# Fitting a nanobody to a winged helix-turn-helix protein

A site that mixes charged and nonpolar side chains poses a chemical problem: a binder must cover the greasy atoms without leaving polar groups stripped of water and unpaired. Here the site belongs to a winged helix-turn-helix domain-containing protein from Oscillospiraceae, and the binder is a nanobody. All structures and outcomes are computed predictions, judged at the interface, rather than measurements.

Target sequence: MNERETQKKIILEHLTAGEKLTPADAFRLTGSTRLSARIYDLRRDGYVINTEMITVRNRFGRTATVAQYSMEANSIEQVQ

Starting nanobody: QVQLQESGGGLVQPGGSLRLSCAASGSNLELLLMGWYRQTPGNQRELVATIFGSGYLTYADSLKGRFTISRENAENTVYLQMNSLKPEDTAIYYCKYVAVSSGNRIYEYWGQGTQVTVSS

Backbone model:
């Protein structure tokens, strides 16, 4: 599995688990600054991923607007 | 349809070890995680350990250090190595397989369970 596919899989796992991810979160998880590119890839694979622009405070008290990504399960089926 | 085959359970003395295995077959879905749960009569299933498709691991706090989950590369087979077994570990151990597909569909599959009995 190449680096892009590994990053994509990690992001999918955390989103599916209900975590909301910003670029900073994704960098902590994957070491990559390319969260929006991975979200594009996942949307092309058919996942419905929400984007919300949120305001966050940095460690110096200044604010920034960043994208936050999330997923909602469309259905959960328990099989066998 | 995913089929799960657990094996490796049995009777063992306290302090002993067992290795459970769970092989998953028949899935073209994106694997999210596989894991182990256990259940005693009259109680709910409790988490033992999980391994995500990415390799991230979780354990029940009380079992950390005695139990180790692992996965065979490229195949959907997971193992639970159980060391220093105690009578309180006696339970039916169930394999769980969770997959996700397009449209954010989540599928949870359970095995039939394998009995682990720790008794002298």
């Amino acid at each position: 599995m190449n680096e892009r596919e590994t990053q994509k899989k990690i992001i999918l796992e955390h989103l599916t688990a209900g975590e909301k991810l910003t670029p900073a979160d994704a960098f902590r998880l994957t070491g990559s600054t390319r969260l929006s590119a991975r979200i594009y890839d996942l949307r092309r694979d058919g996942y419905v991923i929400n984007t919300e622009m949120i305001t966050v405070r940095n460690r110096f008290g200044r604010t920034a607007t960043v994208a936050q990504y999330s997923m909602e399960a469309n259905s959960i089926e328990q099989v066998q | 349809q995913v089929q799960l085959q657990e094996s490796g359970g049995g009777l063992v003395q306290p302090g002993g070890s067992l290795r459970l295995s769970c092989a998953a077959s028949g899935s073209n879905l994106e694997l999210l995680l596989m894991g182990w749960y256990r259940q005693t009569p009259g109680n709910q299933r409790e988490l033992v350990a999980t391994i995500f498709g990415s390799g991230y691991l979780t354990y029940a706090d009380s079992l950390k250090g005695r139990f180790t989950i692992s996965r065979e590369n490229a195949e959907n087979t997971v193992y639970l190595q159980m060391n220093s077994l105690k009578p309180e570990d006696t339970a039916i151990y169930y394999c769980k397989y969770v997959a996700v597909s397009s449209g954010n569909r989540i599928y949870e599959y359970w095995g039939q369970g394998t009995q682990v009995t720790v008794s002298s």

Numbering is sequential along each chain, without an antibody scheme, and every substitution is in the nanobody. Initially, its first binding loop, CDR1, pairs Glu30 with target Lys9. CDR2 hydrogen-bonds to target Glu13, and CDR3 reaches the surface around target Tyr47 and Ala73.

## CDR1 and CDR2 at the target helix

The first mutant combines Leu31Phe, Phe52Leu and Gly53Asp. Leu31 grazes target Lys9, while Phe52 and the Gly53 backbone contact target Glu13. Predicted binding is improved, making this the current lead.

The pose shifts. Phe31 gains a backbone hydrogen bond to target Lys9, and Leu52 and Tyr56 reach target His14. Asp53 forms a salt bridge with target Lys9 but lies near the like charge of Glu13. No substitution can be credited individually.

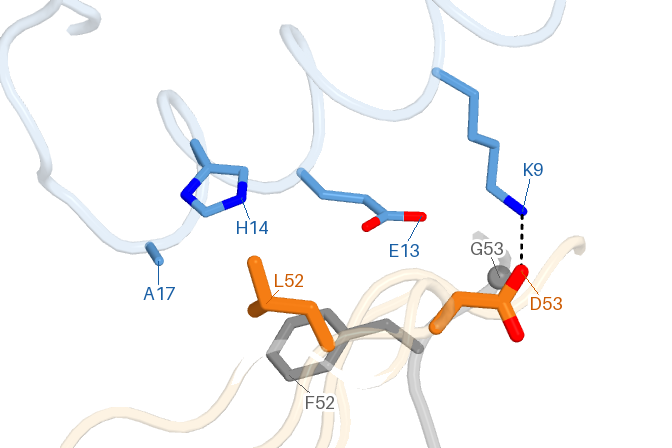
Gly53Asp and Phe52Leu, with old side chains gray, new ones orange, and target Lys9, Glu13, His14 and Ala17 blue. Throughout, dashed lines are the polar contacts of just the one model drawn; only those that persist from model to model count as bonds in the text.

## The helix and the C-terminal strand

Tyr56His, Tyr107Gly and Glu108Leu come next. Tyr56 rests on target His14 and Leu29; Tyr107 lies against target Glu77 and Val79, whose backbone pairs with that of nanobody Glu108. Predicted affinity is far lower, and no reliable pose emerges. Removing two tyrosine rings may cost too much packing.

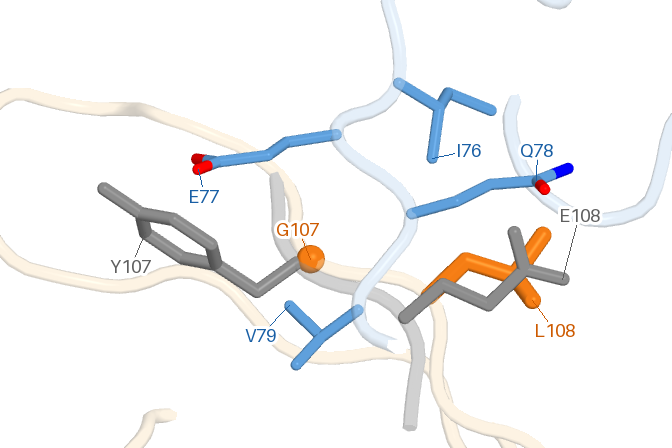
Glu108Leu and Tyr107Gly beside target Ile76, Glu77, Gln78 and Val79.

Leu32Gly, Leu52Val and Ile106Tyr alter all three loops. Leu32 touches target Lys9, Leu12 and Thr16; Leu52 meets target Glu13 and His14; Ile106 sits among target Tyr47, Met71 and Ile76. The modelled interface deteriorates sharply. The nanobody cannot be placed confidently, so lost helix packing and crowding at position 106 are only possibilities.

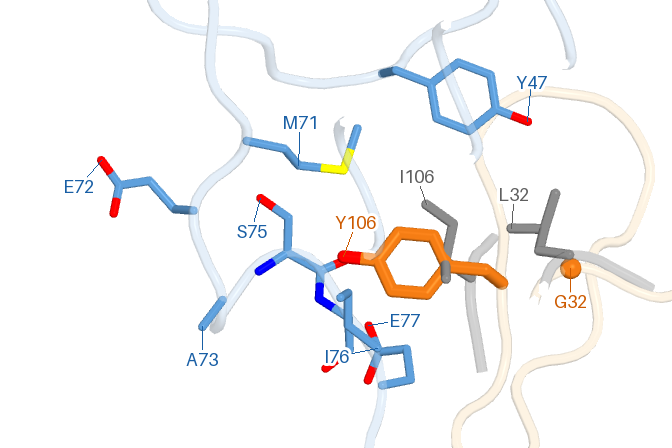
Ile106Tyr and Leu32Gly overlaid on the earlier pose, with target Tyr47, Met71, Ile76 and Glu77.

## Polar groups along the helix

Leu33Asn replaces a side chain lying against target Thr16 and Ala17. The result is a predicted gain, and this mutant becomes the current lead.

Asn33 still touches target Ala17 and now hydrogen-bonds to Thr16 and the Glu13 backbone. Asparagine is close to leucine in size, so the benefit probably comes from its amide, which can satisfy polar atoms that a hydrocarbon merely covers.

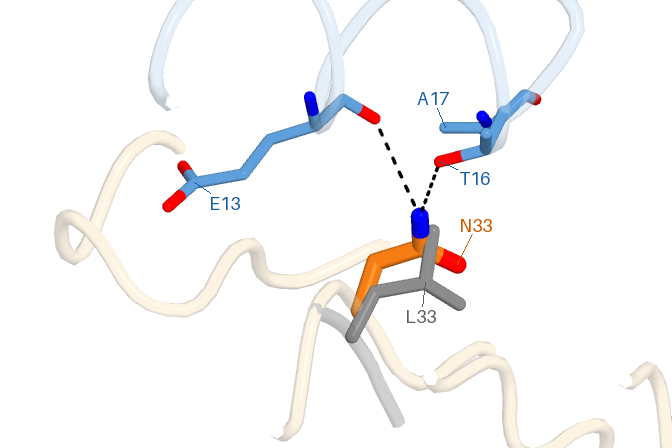
Leu33Asn with target Glu13, Thr16 and Ala17.

Another mutant carries Leu52Phe, Asp53Ala and Thr58Lys. Leu52 contacts target Glu13 and His14, Asp53 lies near target Lys9 and Glu13, and Thr58 scarcely reaches target Glu19. Predicted affinity is higher, and all three substitutions enter the current lead.

The restored Phe52 adds contact with target Ala17, and Lys58 forms a salt bridge with target Glu19. Ala53 gives up a salt bridge but removes a negative charge beside target Glu13. Broader packing and better charge matching may both contribute.

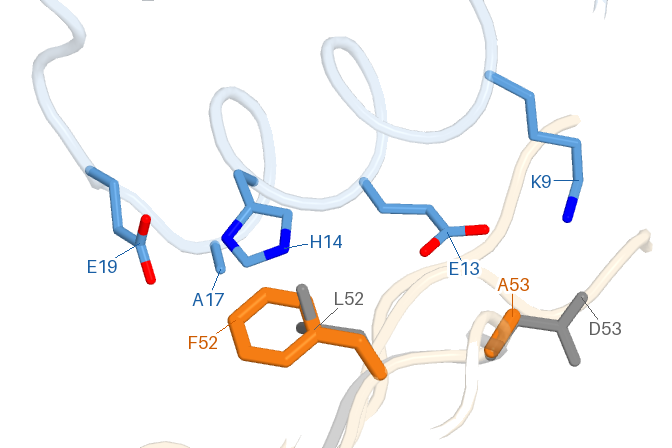
Leu52Phe and Asp53Ala with target Lys9, Glu13, His14, Ala17 and Glu19.

Glu30Trp, Tyr56Ile and Lys58Tyr follow. Glu30 and Lys58 pair with target Lys9 and Glu19 respectively, while Tyr56 covers target His14 and Leu29. A large predicted loss results, with no dependable pose. Neutral rings cannot reproduce either salt bridge, which may be part of the reason.

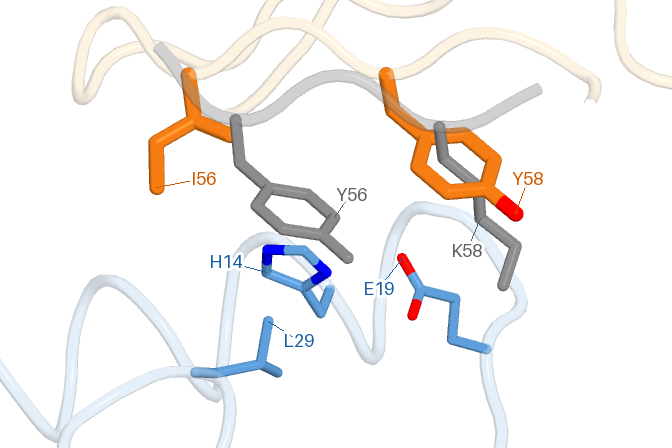
Tyr56Ile and Lys58Tyr near target His14, Glu19 and Leu29.

Consider Phe52Leu with Arg105Asn and Tyr109Leu. Phe52 spans target Glu13, His14 and Ala17, Arg105 pairs with target Glu77, and Tyr109 rests on target Val79. This mutant is far inferior by the score.

Leu52 misses target Ala17, positions 105 and 109 lose steady contact, and the Lys58 salt bridge disappears. Since earlier leads tolerate Leu52, the CDR3 substitutions may bear much of the cost.

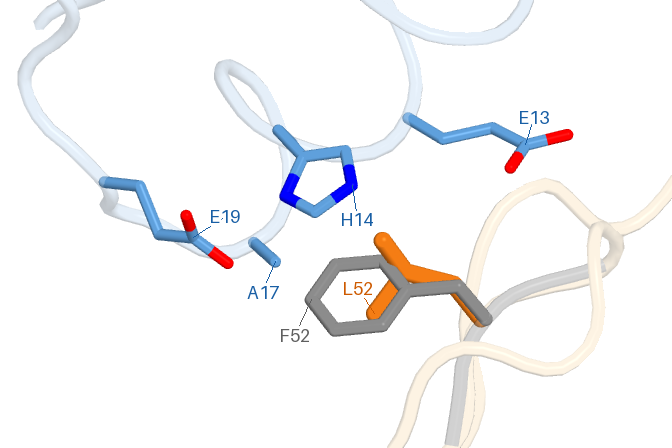
Phe52Leu with target Glu13, His14, Ala17 and Glu19.

Ala53Thr alone changes a residue that only brushes target Lys9 and Glu13. Predicted binding is greatly reduced.

Thr53 itself makes little contact, but the pose shifts, separating Glu30 from target Lys9 and Leu32 from target Leu12 and Glu13. Threonine branches next to the backbone, unlike the glycine, aspartate and alanine tolerated here, and may distort the loop.

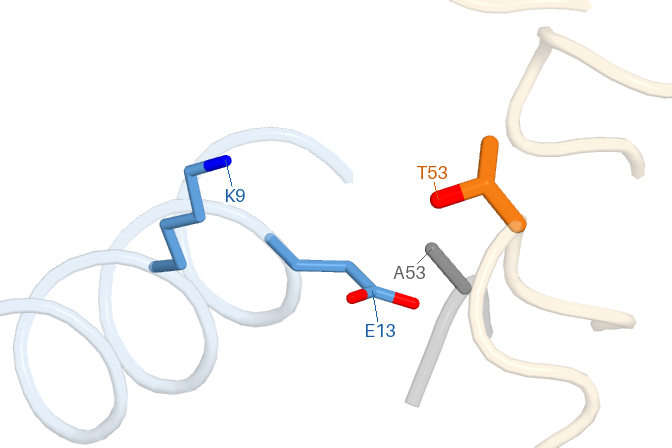
Ala53Thr beside target Lys9 and Glu13.

## CDR3 and its neighbouring loops

Phe31Ile, Asn104Leu and Arg105Leu arrive together. Phe31 skims target Lys9, Asn104 hydrogen-bonds to target Tyr47 and the Asp45 backbone, and Arg105 pairs with target Glu77. Predicted affinity is lower. Leu104 retains packing against target Tyr47, while positions 31 and 105 lack steady contacts. The missing hydrogen bonds and salt bridge are plausible causes.

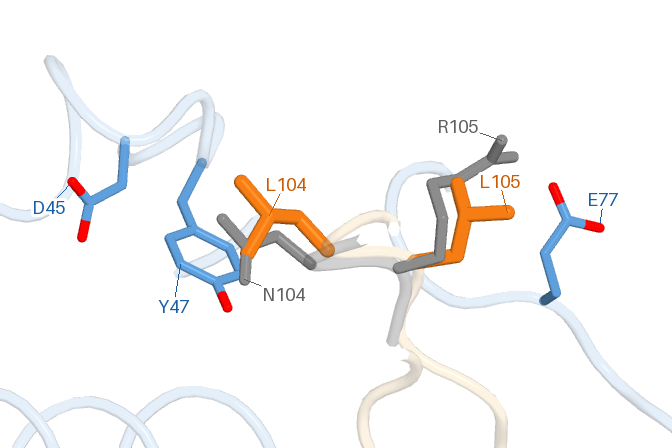
Asn104Leu and Arg105Leu with target Asp45, Tyr47 and Glu77.

Tyr109Glu exchanges the ring lying on target Val79 for a carboxylate. The predicted loss is large. Glu109 hardly reaches that valine, suggesting that a charged side chain cannot replace the ring's broad nonpolar face.

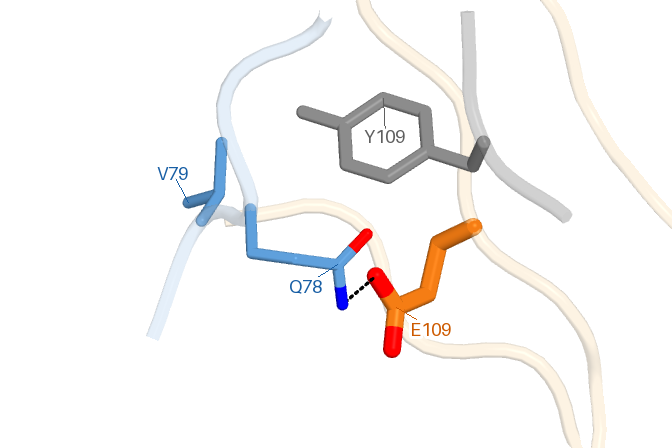
Tyr109Glu beside target Gln78 and Val79.

The next mutant joins Asn33Thr, Val98Asn and Tyr109Ile. Asn33 hydrogen-bonds to target Glu13 and Thr16, Val98 grazes that same threonine, and Tyr109 covers target Val79. By the score, it is far inferior to the current lead.

In a shifted pose, Asn98 bonds to the target Thr16 backbone and Ile109 meets target Ile76. These contacts apparently cannot offset losses that include the Asn33 hydrogen bonds and the Glu30 salt bridge.

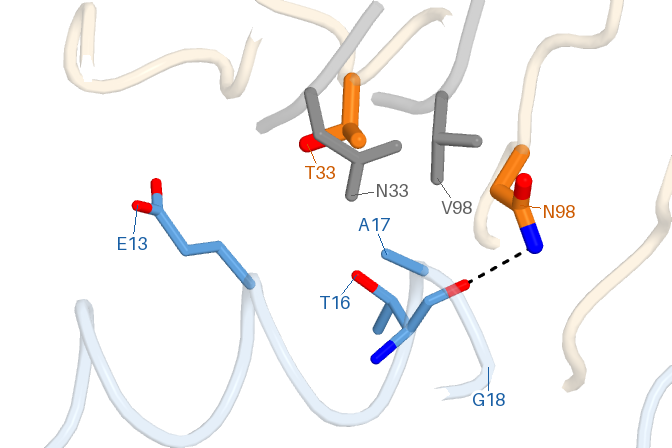
Asn33Thr and Val98Asn with target Glu13, Thr16, Ala17 and Gly18.

Now take Phe52Glu, Ile106Val and Glu108Tyr. Phe52 lies on the target helix, Ile106 contacts target Leu12, Thr16, Tyr47 and Ile76, and Glu108 hydrogen-bonds along target Glu77 to Val79. Predicted binding falls steeply.

The nanobody moves, leaving Glu52 and Val106 without steady partners and Tyr108 with only glancing contact. Repulsion between nanobody Glu52 and target Glu13 may contribute.

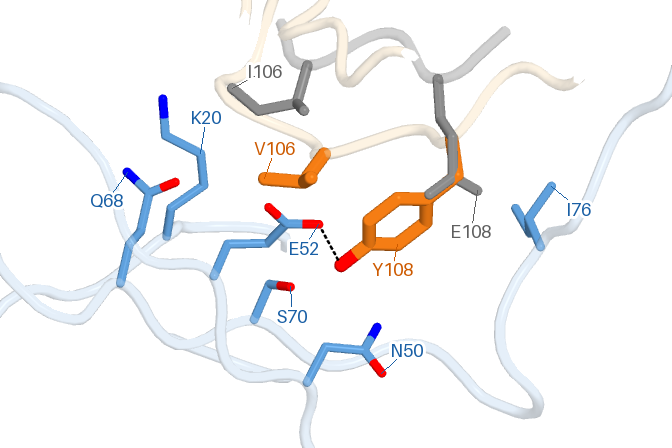
Ile106Val and Glu108Tyr, with the old binder overlaid on the new pose, and target Lys20, Asn50, Gln68, Ser70 and Ile76.

Asn33Met, Ala53Tyr and Glu108Phe introduce larger side chains. Asn33 bonds to target Glu13 and Thr16, Ala53 brushes the helix, and Glu108 pairs with the target strand. The modelled interface deteriorates severely.

Met33 lies against the helix, Tyr53 against target Lys9, and Phe108 against target Thr16 and Ile76. This packing seems a poor exchange for the hydrogen bonds lost at positions 33 and 108.

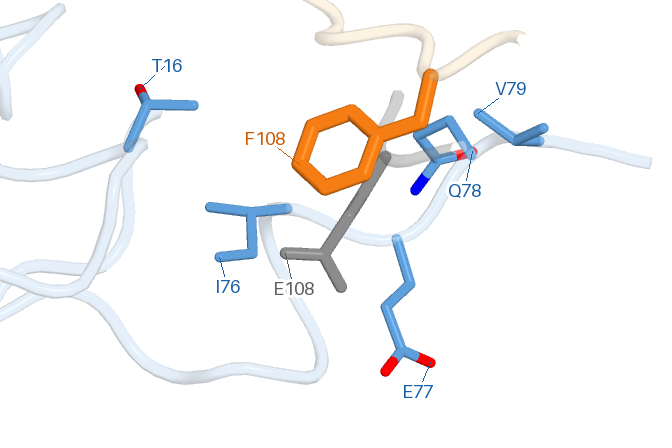
Glu108Phe with target Thr16 and Ile76 through Val79.

Phe52Asn, Arg105Leu and Ile106Phe change, respectively, the ring on the target helix, the partner of target Glu77, and the residue between target Leu12 and Ile76. Predicted affinity is much lower.

Asn52 hydrogen-bonds to target His14, but the pose shifts, Phe106 moves toward target Met71 and Ala73, and Glu108 loses its backbone pairing. A ring may fit poorly in the isoleucine's space.

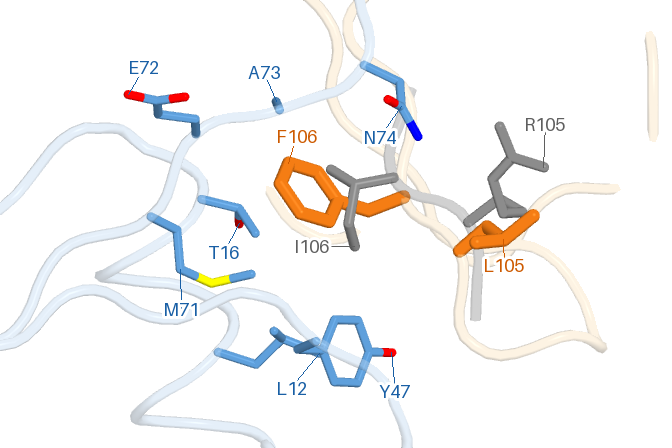
Ile106Phe and Arg105Leu with target Leu12, Thr16, Tyr47, Met71 and Ala73.

Glu30Ser, Phe52His and Ile106Asp alter the salt bridge to target Lys9, the ring over target His14, and the packing around target Leu12 and Tyr47. The outcome is a large predicted loss, without a trustworthy pose. Burying aspartate among largely nonpolar neighbours is probably costly, although its effect is not isolated.

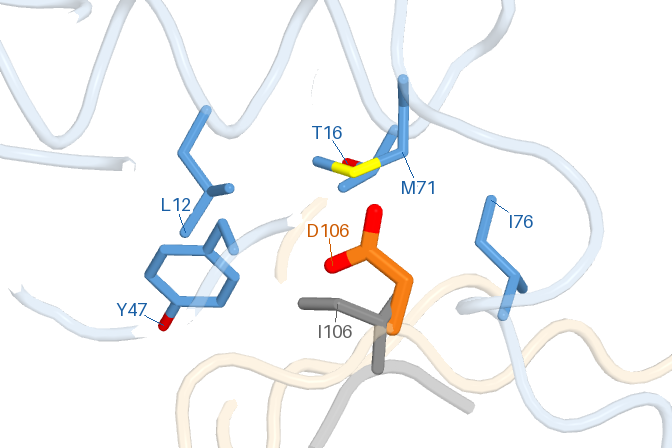
Ile106Asp overlaid on the earlier pose, with target Leu12, Thr16, Tyr47, Met71 and Ile76.

Tyr109Val puts an aliphatic side chain in place of the ring touching target Val79. Predicted binding is sharply reduced, and the pose is too uncertain to reveal why. Nonpolar character alone appears insufficient here.

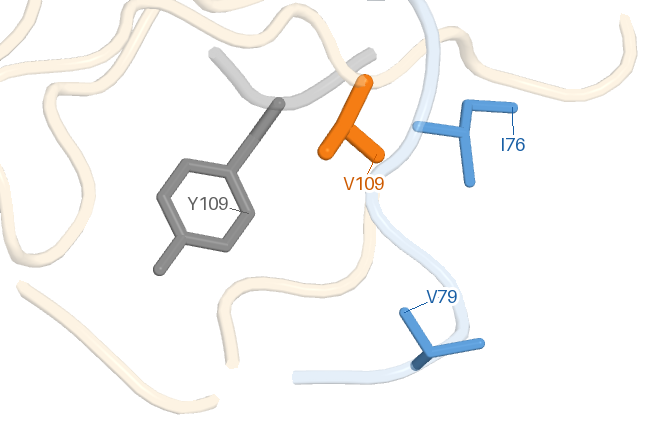
Tyr109Val near target Ile76 and Val79.

## The whole interface

The best design is the fifth mutant, far superior to the start by the score and with a confidently modelled interface. It carries Leu31Phe, Leu33Asn, Gly53Ala and Thr58Lys, with Phe52 restored.

Final nanobody: QVQLQESGGGLVQPGGSLRLSCAASGSNLEFLNMGWYRQTPGNQRELVATIFASGYLKYADSLKGRFTISRENAENTVYLQMNSLKPEDTAIYYCKYVAVSSGNRIYEYWGQGTQVTVSS

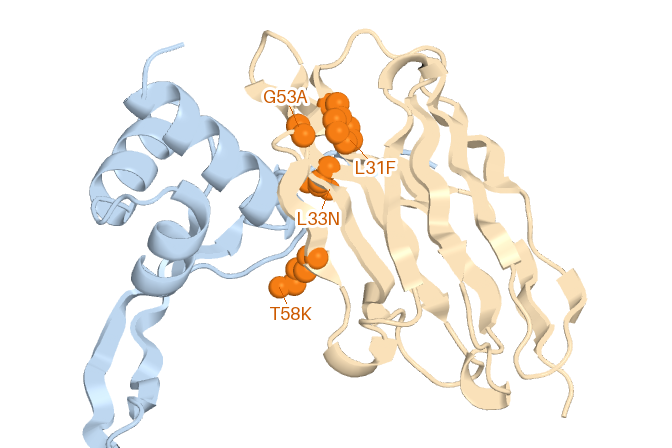
The final complex, with the target pale blue, the nanobody pale orange, and side chains differing from the start as orange spheres.

Along the target helix, the predictions favor nonpolar packing from Leu32, Phe52 and Tyr56, interspersed with hydrogen bonds from Ser54 and Asn33. The amide at 33 is the only gain isolated by a single substitution. Complementary charges flank this patch, with Glu30 facing target Lys9 and Lys58 facing target Glu19.

In CDR3, they favor polar Asn104, positive Arg105, aliphatic Ile106 and aromatic Tyr107 and Tyr109, with the backbones of Ile106 and Glu108 paired to the target strand. Most of these preferences are inferred from combined substitutions. The clearest things to avoid are threonine in place of the small Ala53 and loss of the ring at 109. More tentatively, the predictions disfavor bulk or charge at 106 and trading paired polar groups for extra hydrophobic surface.